# Mutating a nanobody against a YdhG-like protein

The target is the YdhG-like domain-containing protein from Acetobacterium bakii.

Target sequence: MDKKAIKFESIDEYINQFPNEIQEKLTQLRETIQSAAPQAQEKISYQMPTFYFHGNLVHFAAYKNHIGFYPTPAGIEKFHKQLTAYKHAKGSIQFPMDEPLPLDLIAEMVRARIVENERKASYKKNKE

Starting nanobody, numbered sequentially: QVQLVETGGGLVQPGGSLKLSCAASGSFSILPSMGWYRQAPGKQRELVATMYISYLTYSEDSVKGRFTISRDNAKNTVYLQMNSLKPEDTAVYYCNAESLFDDGKEYWGQGTQVTVSS

Modelled complex:
Amino acid sequence: MDKKAIKFESIDEYINQFPNEIQEKLTQLRETIQSAAPQAQEKISYQMPTFYFHGNLVHFAAYKNHIGFYPTPAGIEKFHKQLTAYKHAKGSIQFPMDEPLPLDLIAEMVRARIVENERKASYKKNKE
Amino acid sequence: QVQLVETGGGLVQPGGSLKLSCAASGSFSILPSMGWYRQAPGKQRELVATMYISYLTYSEDSVKGRFTISRDNAKNTVYLQMNSLKPEDTAVYYCNAESLFDDGKEYWGQGTQVTVSS
Repeated sequence: MDKKAIKFESIDEYINQFPNEIQEKLTQLRETIQSAAPQAQEKISYQMPTFYFHGNLVHFAAYKNHIGFYPTPAGIEKFHKQLTAYKHAKGSIQFPMDEPLPLDLIAEMVRARIVENERKASYKKNKE
Repeated sequence: QVQLVETGGGLVQPGGSLKLSCAASGSFSILPSMGWYRQAPGKQRELVATMYISYLTYSEDSVKGRFTISRDNAKNTVYLQMNSLKPEDTAVYYCNAESLFDDGKEYWGQGTQVTVSS
């Protein structure tokens, strides 16, 4: 038994483990994030797809009945009114697997995350 | 700030069982990983088992089949069911968690002693 068989080194590897229907939905999500954050780097953190731009930008993962999206607590709070249809908590949103992803909303949240990470990076640089 | 509190350690005979529990409390958004490390006298601390928020798990070879990690997300609690205990499992067992969005901060419990003696 390979004790490291669940180690993903890329988002491609992560997506490839799922049935085709789920792969299509995860690819939709990945491409939407890529379009909204063209300068972001893809990586894996905590065995989850991660986009990085001046820090971790967003994460996502597939579960049995939903896709988890992790745009930070601040990202959730900023879009609170648009998220009333979704189960969400501090830092997480659940998008039902049997419903279309709200791709325009996801793109807006990603763009807001870019602005916030840029602001934090600029503040950190000036403080140092 | 995350506080981790371990319970369930103790003295047990070889072949016995213990269940460790670690509850997380405090101010945090998400704990994407929670798990257990152990440190025997004179040895380096080593990873025993980890459970990720995606429910993927990892276990060290010497404990596979004997130890089972599980997680109660509602209680922010991770468990380690330890069966078929051996003297070489004697160690201080530490809970570990990582916080998402806090610059990758790791948090550690105070540890709970597990002693397996014949």

All structures and binding changes here are computed predictions, not measurements.

## 1. Ser54→Leu/Leu56→Trp

The predicted affinity with Ser54→Leu/Leu56→Trp trails that of the starting design, our first reference. In the binder's CDR2, Ser54 grazes target Gln47 and Tyr63, while Leu56 rests against Gln47. The mutant cannot be placed reliably on the target. Added bulk may be responsible, at either position.

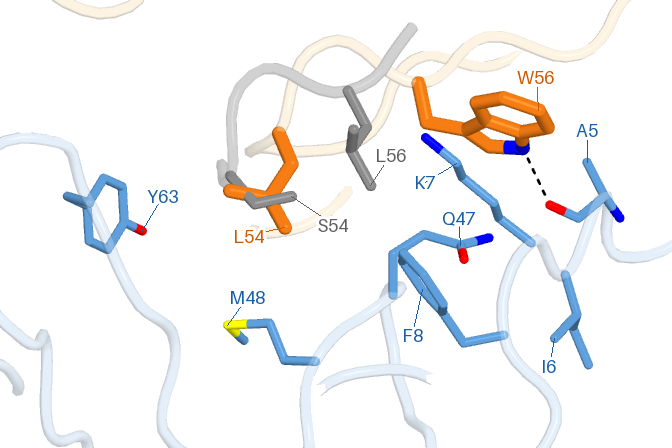
Ser54→Leu/Leu56→Trp near target Gln47 and Tyr63, with old side chains gray, new ones orange and target residues blue. Dashes in these pictures mark polar contacts in a single prediction; the text follows the consensus of the predictions, so the two can differ.

## 2. Ile53→Val/Ser54→Glu

Ile53→Val/Ser54→Glu is predicted to be a looser binder than the reference. Ile53 normally lies against target Met48, and the mutant has no dependable pose. Valine may shorten that hydrophobic contact, or glutamate may bring an unwelcome charge beside it.

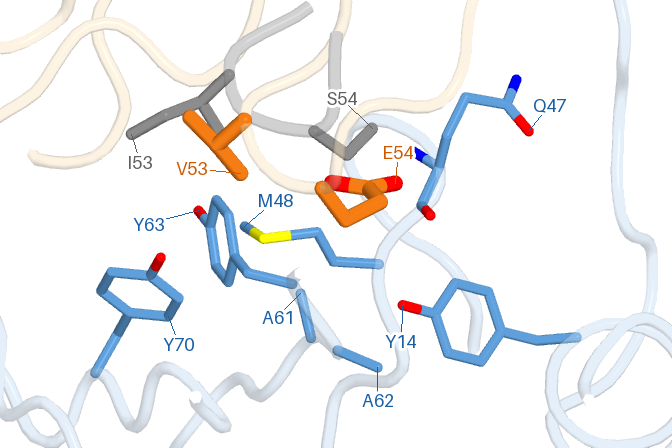
Ile53→Val/Ser54→Glu beside target Gln47, Met48 and Tyr63.

## 3. Ile53→Trp/Phe101→Leu

For Ile53→Trp/Phe101→Leu, the computed effect on binding is strongly unfavorable. This alters both the contact with target Met48 and the CDR3 ring that meets target His59, Tyr70, Thr72 and Pro73. No convincing complex emerges, so crowding at 53 and lost surface at 101 remain guesses.

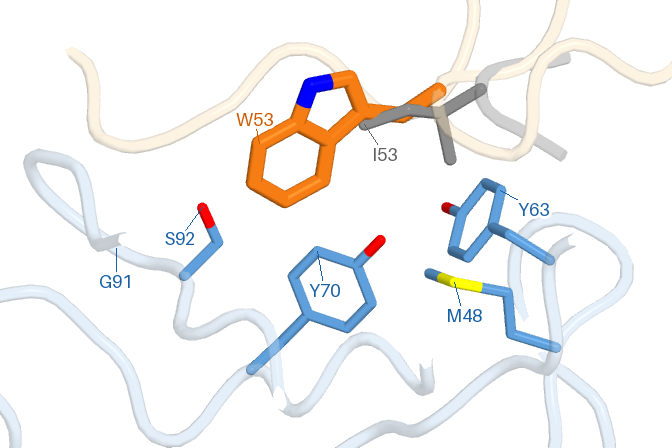
Ile53→Trp with target Met48, Tyr63 and Tyr70.

## 4. Ser54→Thr

There is reason to expect that Ser54→Thr strengthens binding. Where serine only skims target Gln47 and Tyr63, threonine settles against Met48, plausibly because its extra methyl suits that nonpolar side chain. Binder Glu98 gains a hydrogen bond to target Tyr46, Phe101 trades target His59 for Gly91, and Ile30 leaves target Ser92. This mutant becomes the reference.

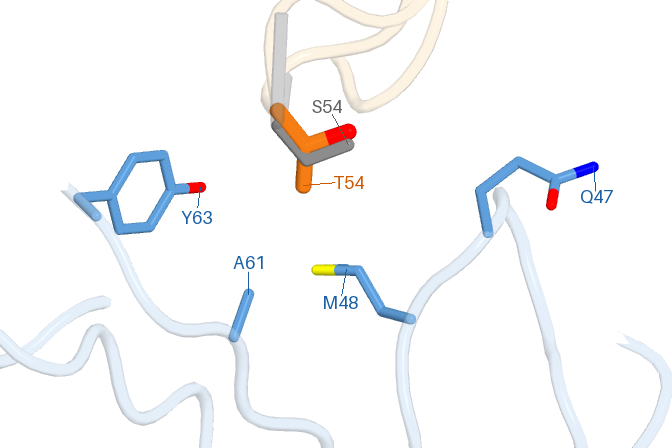
Ser54→Thr among target Gln47, Met48 and Tyr63.

## 5. Ile30→Gln

Ile30→Gln seems to diminish predicted affinity. This CDR1 isoleucine covers target Tyr70 and Gly91, whereas glutamine lies against target Lys90, which binder Ser29 stops contacting. A branched hydrocarbon probably suits the tyrosine ring better than a polar amide does.

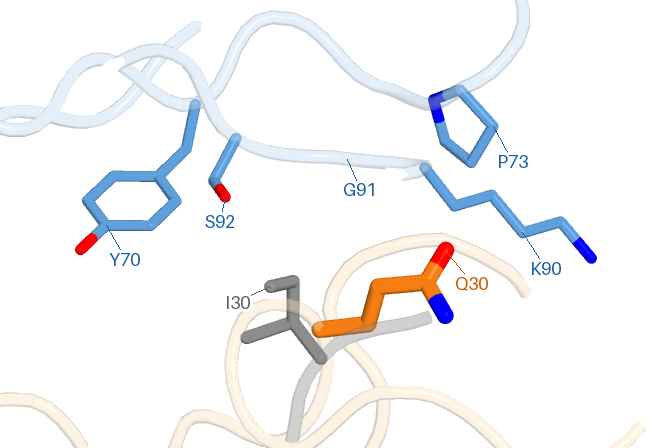
Ile30→Gln near target Tyr70, Lys90 and Gly91.

## 6. Thr54→Tyr/Leu100→Gln

One would expect Thr54→Tyr/Leu100→Gln to bind far more weakly than the reference. Thr54 contacts target Met48, and Leu100 in CDR3 nestles against target Tyr46, His59 and Tyr70. The mutant has no trustworthy pose. Tyrosine may be too large, or glutamine too polar among those rings.

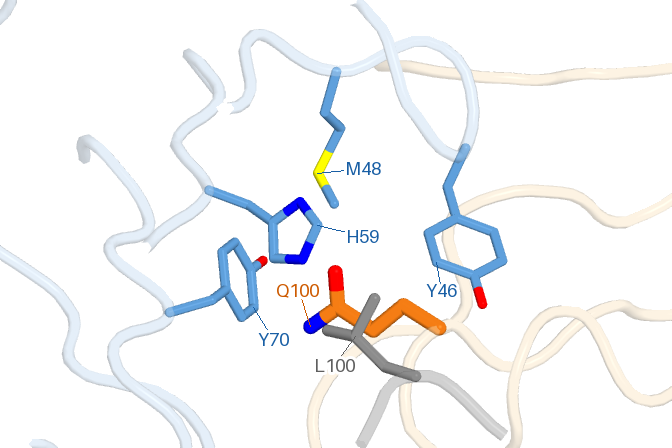
Leu100→Gln with target Tyr46, His59 and Tyr70.

## 7. Ser29→Ile/Leu100→Gly

The modelled affinity with Ser29→Ile/Leu100→Gly roughly equals that of the reference, which stays. Binder residue 29 moves from target Lys90 to Pro73. Gly100 gives up leucine's packing, but its backbone hydrogen-bonds to target Asn56 and His59.

The backbones of binder Phe28 and Ser99 also bond to target Lys90 and Tyr46, respectively. Meanwhile, Glu98 loses its Tyr46 bond and Phe101 exchanges target Pro73 and Gly91 for Asn56. Gains and losses appear to cancel.

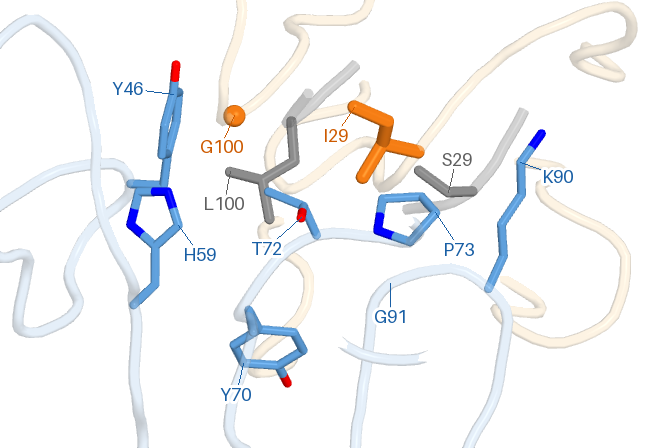
Ser29→Ile/Leu100→Gly around target Tyr46, His59, Pro73 and Lys90.

## 8. Pro32→Gly/Ser99→Asp

Pro32→Gly/Ser99→Asp is predicted to bind more tightly than the reference. Gly32 in CDR1 keeps little of proline's contact with target Tyr46, while CDR3 residue 99 goes from grazing that tyrosine to making a backbone hydrogen bond with it. Backbone bonds also form from Phe28 to target Lys90 and from Leu100 to target Asn56 and His59, though some packing against target Lys7, Tyr70 and Lys90 goes.

Removing proline may let the loops settle, but neither mutation is isolated, and similar bonds bring no net gain in mutant 7. Both mutations carry forward.

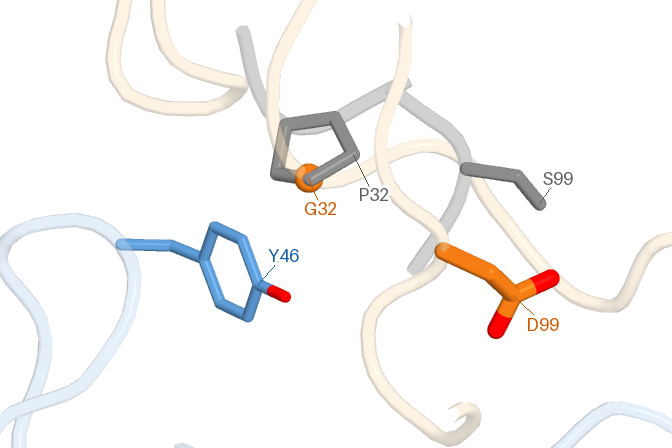
Pro32→Gly/Ser99→Asp beside target Tyr46.

## 9. Phe28→Met/Phe101→Leu

The computed effect of Phe28→Met/Phe101→Leu on binding is unfavorable. Binder residue 28 loses its backbone bond to target Lys90. Leu101 abandons phenylalanine's contacts with target Asn56, His59 and Thr72 for Pro73, which binder Ser29 releases. Both mutants containing Leu101 fare worse, suggesting that a broad ring matters here, although neither tests it alone.

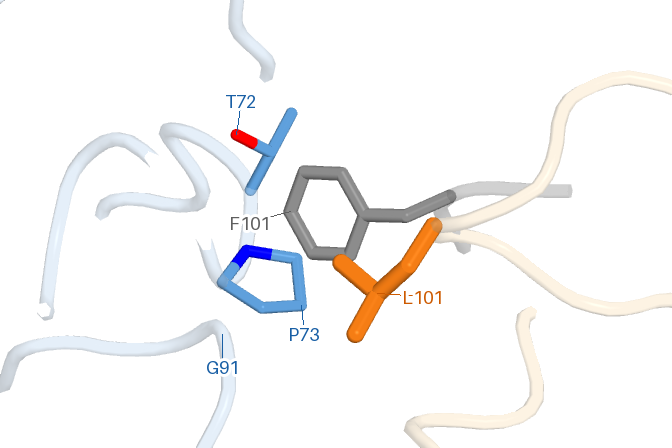
Phe101→Leu near target Thr72 and Pro73, with the old binder laid onto the new pose.

## 10. Tyr52→His/Thr54→Trp

There is reason to expect much weaker binding from Tyr52→His/Thr54→Trp. In the reference, these CDR2 residues cover target Tyr46, Gln47 and Met48, but the mutant finds no reliable placement. Histidine offers less surface, and tryptophan may overfill the space that threonine occupies.

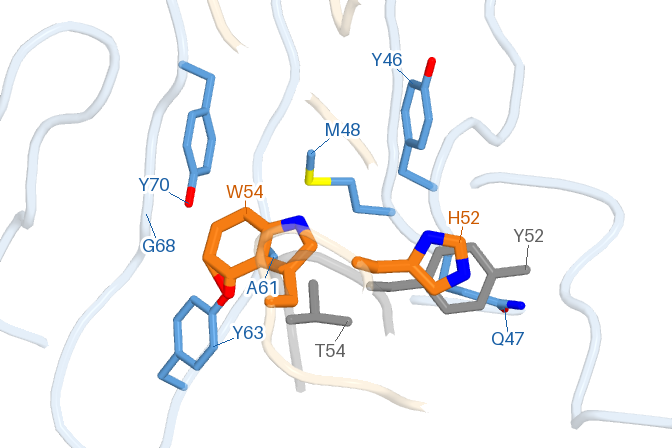
Tyr52→His/Thr54→Trp with target Tyr46, Gln47 and Met48.

## 11. Ser33→Ile/Ile53→Lys

Ser33→Ile/Ile53→Lys seems to cut predicted affinity sharply. Ser33 in CDR1 lightly touches target Lys4 and Tyr46, while Ile53 sits against target Met48 and Tyr70. The mutant's pose is too uncertain to read. Burying a charge in that hydrophobic patch could be costly, as could crowding at 33.

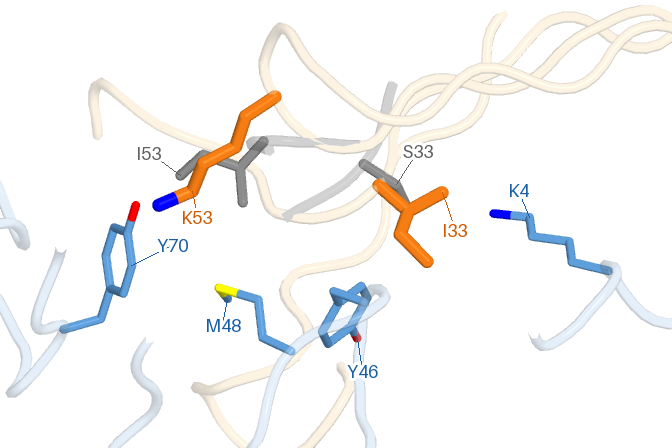
Ser33→Ile/Ile53→Lys near target Tyr46, Met48 and Tyr70, with the mutant laid onto the earlier pose.

## 12. Asp103→Glu

One would expect Asp103→Glu to bind about as tightly as the reference. The CDR3 aspartate skims target Tyr52, Gly55 and Asn56. The longer glutamate rests against the last two and hydrogen-bonds to Asn56, while binder Thr50 reaches target Lys4. These added contacts do not explain the tie, and the mutation is dropped.

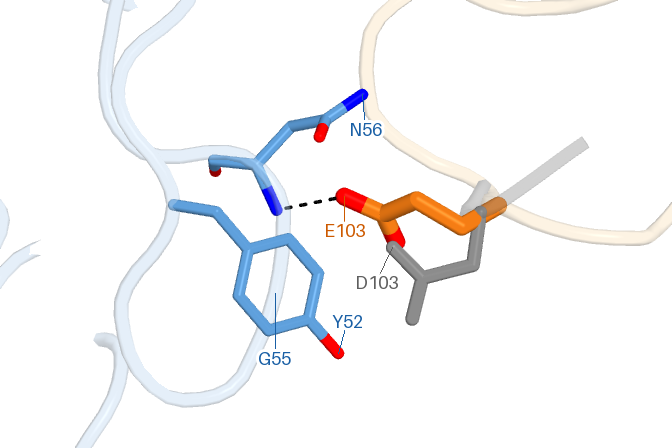
Asp103→Glu beside target Tyr52, Gly55 and Asn56.

## 13. Leu56→Gly/Asp99→Gly

The predicted affinity with Leu56→Gly/Asp99→Gly about matches the reference, so neither mutation is kept. Gly56 hardly reaches target Gln47, leucine's partner, and Phe28 loses its bond to target Lys90. Gly99 preserves the backbone bond to target Tyr46, suggesting that the aspartate side chain is dispensable.

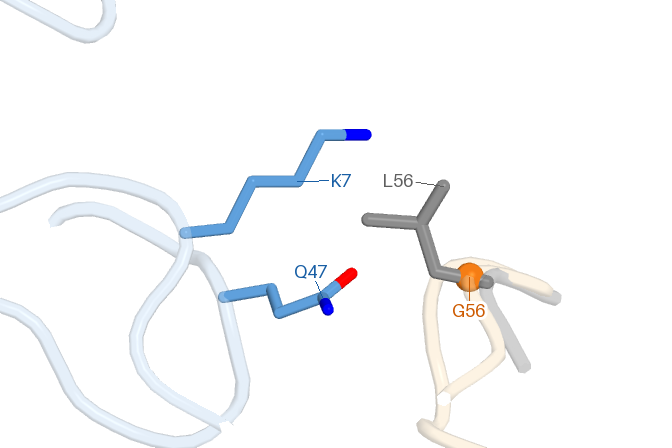
Leu56→Gly near target Lys7 and Gln47.

## 14. Ser33→Ala/Tyr55→Gly

Ser33→Ala/Tyr55→Gly is probably indistinguishable from the reference in modelled binding. Ala33 fits more closely against target Tyr46 than serine does, but Glu98 loses its hydrogen bond there. Removing Tyr55 costs only a glancing contact with target Tyr63, which may be why it is tolerated. The reference stands.

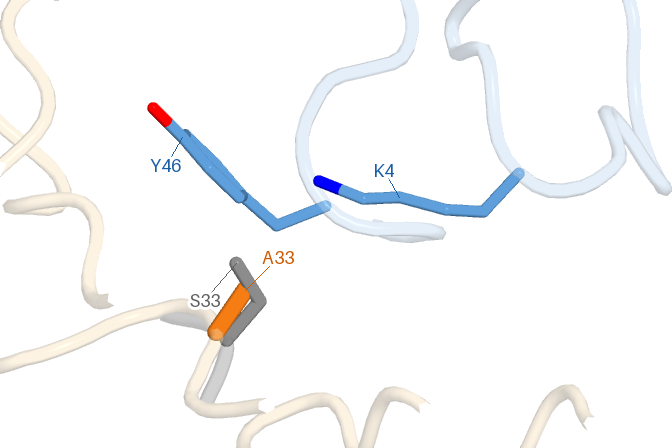
Ser33→Ala with target Lys4 and Tyr46.

## 15. Leu56→Ala/Tyr58→Leu

For Leu56→Ala/Tyr58→Leu, the computed effect on binding is favorable. In CDR2, residue 56 lets go of target Gln47, while residue 58 switches from target Ala5 to Met1 and Lys3. Binder Thr50 now also meets Lys3, and binder Tyr52 hydrogen-bonds to its backbone. Together, the smaller side chains may make room for the target's N-terminus. This becomes the reference.

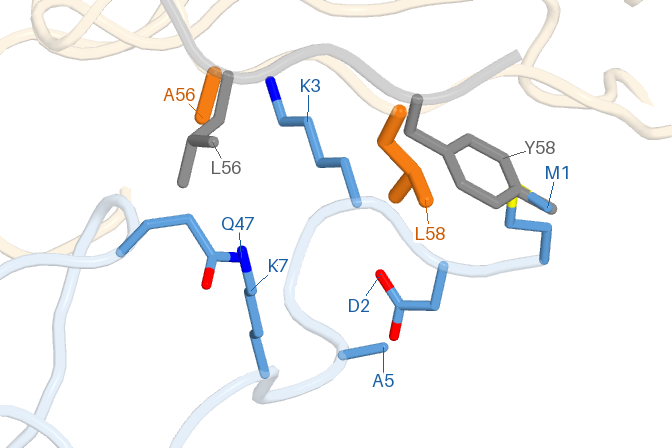
Leu56→Ala/Tyr58→Leu around target Met1, Lys3, Ala5 and Gln47.

## 16. Ser29→Asp

Ser29→Asp is expected to make binding neither appreciably stronger nor weaker. Serine's contact with target Pro73 gives way to hydrogen bonds with the target backbone at Lys90, Gly91 and Ser92, and with the Ser92 side chain. Among other shifts, Phe28 loses its Lys90 bond and Leu58 leaves target Lys3. Those losses and the cost of desolvating a carboxylate may offset the gain. Ser29 stays.

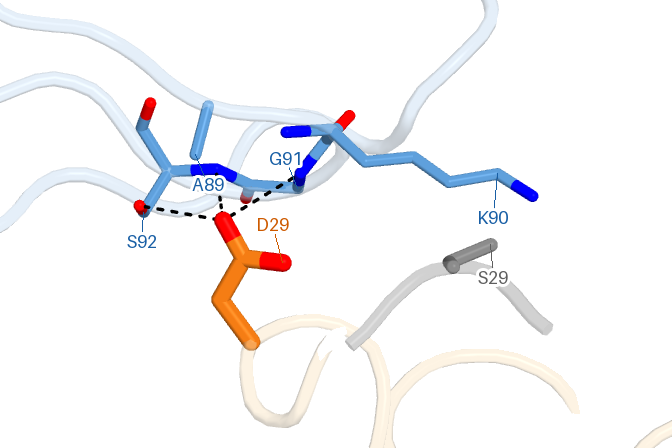
Ser29→Asp beside target Lys90, Gly91 and Ser92, with the old binder laid onto the new pose.

## 17. Ser29→Asp/Asp103→Glu

One would expect Ser29→Asp/Asp103→Glu to bind about as well as the reference. Asp29 again leaves target Pro73 to bond with Lys90 through Ser92. Binder residue 103, previously brushing target Tyr52 and Gly55, forms a salt bridge with target Lys43. Lost bonds from Phe28 to target Lys90 and Glu98 to target Tyr46 may balance these gains. Neither mutation is kept.

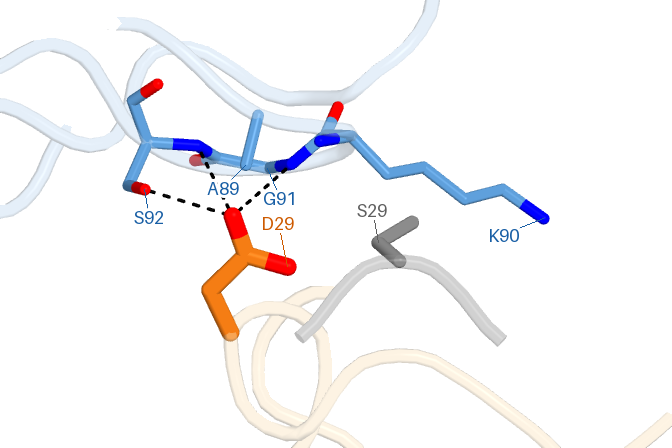
Ser29→Asp near target Ala89 through Ser92, with the old binder superimposed on the new pose.

## What this target wants

The best design is mutant 15, carrying Pro32→Gly/Ser54→Thr/Leu56→Ala/Tyr58→Leu/Ser99→Asp. Its interface is confidently modelled, and its predicted binding is far better than the starting design's.

Final sequence: QVQLVETGGGLVQPGGSLKLSCAASGSFSILGSMGWYRQAPGKQRELVATMYITYATLSEDSVKGRFTISRDNAKNTVYLQMNSLKPEDTAVYYCNAEDLFDDGKEYWGQGTQVTVSS

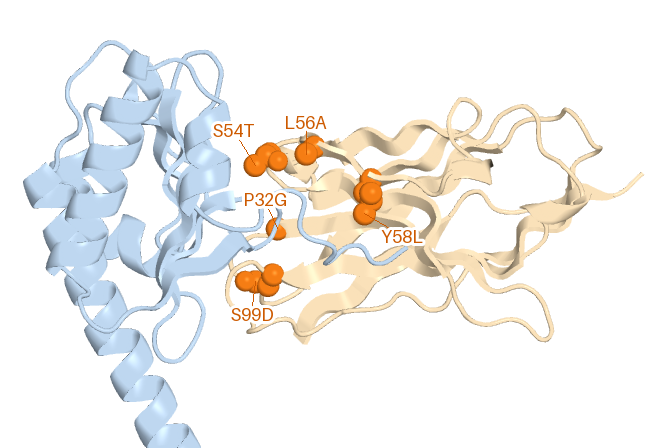
The final complex, with the target pale blue, the binder pale orange and side chains that differ from the start as orange spheres.

The predictions favor hydrophobic and aromatic cover for target Tyr46, Met48, His59 and Tyr70, supplied by binder Ile30, Tyr52, Ile53, Leu100 and Phe101. Position 54 does best with compact threonine, the only improvement traced to a single mutation. Backbone hydrogen bonds support 99 and 100, and each tolerates glycine in a double mutant.

They also favor glycine at 32 paired with aspartate at 99, and smaller residues at 56 and 58 together. In the final model, target Lys3 lies against binder Leu47, Thr50 and Leu58, and Glu98 forms salt bridges with target Lys3 and Lys4.

The predictions argue against glutamine at 30 and, on the less direct evidence of double mutants, against large residues at 54 or replacing binder Tyr52, Ile53 or Phe101. Extra polar contacts from 29 and 103 bring no predicted benefit, so preserving the central packing looks like the better priority.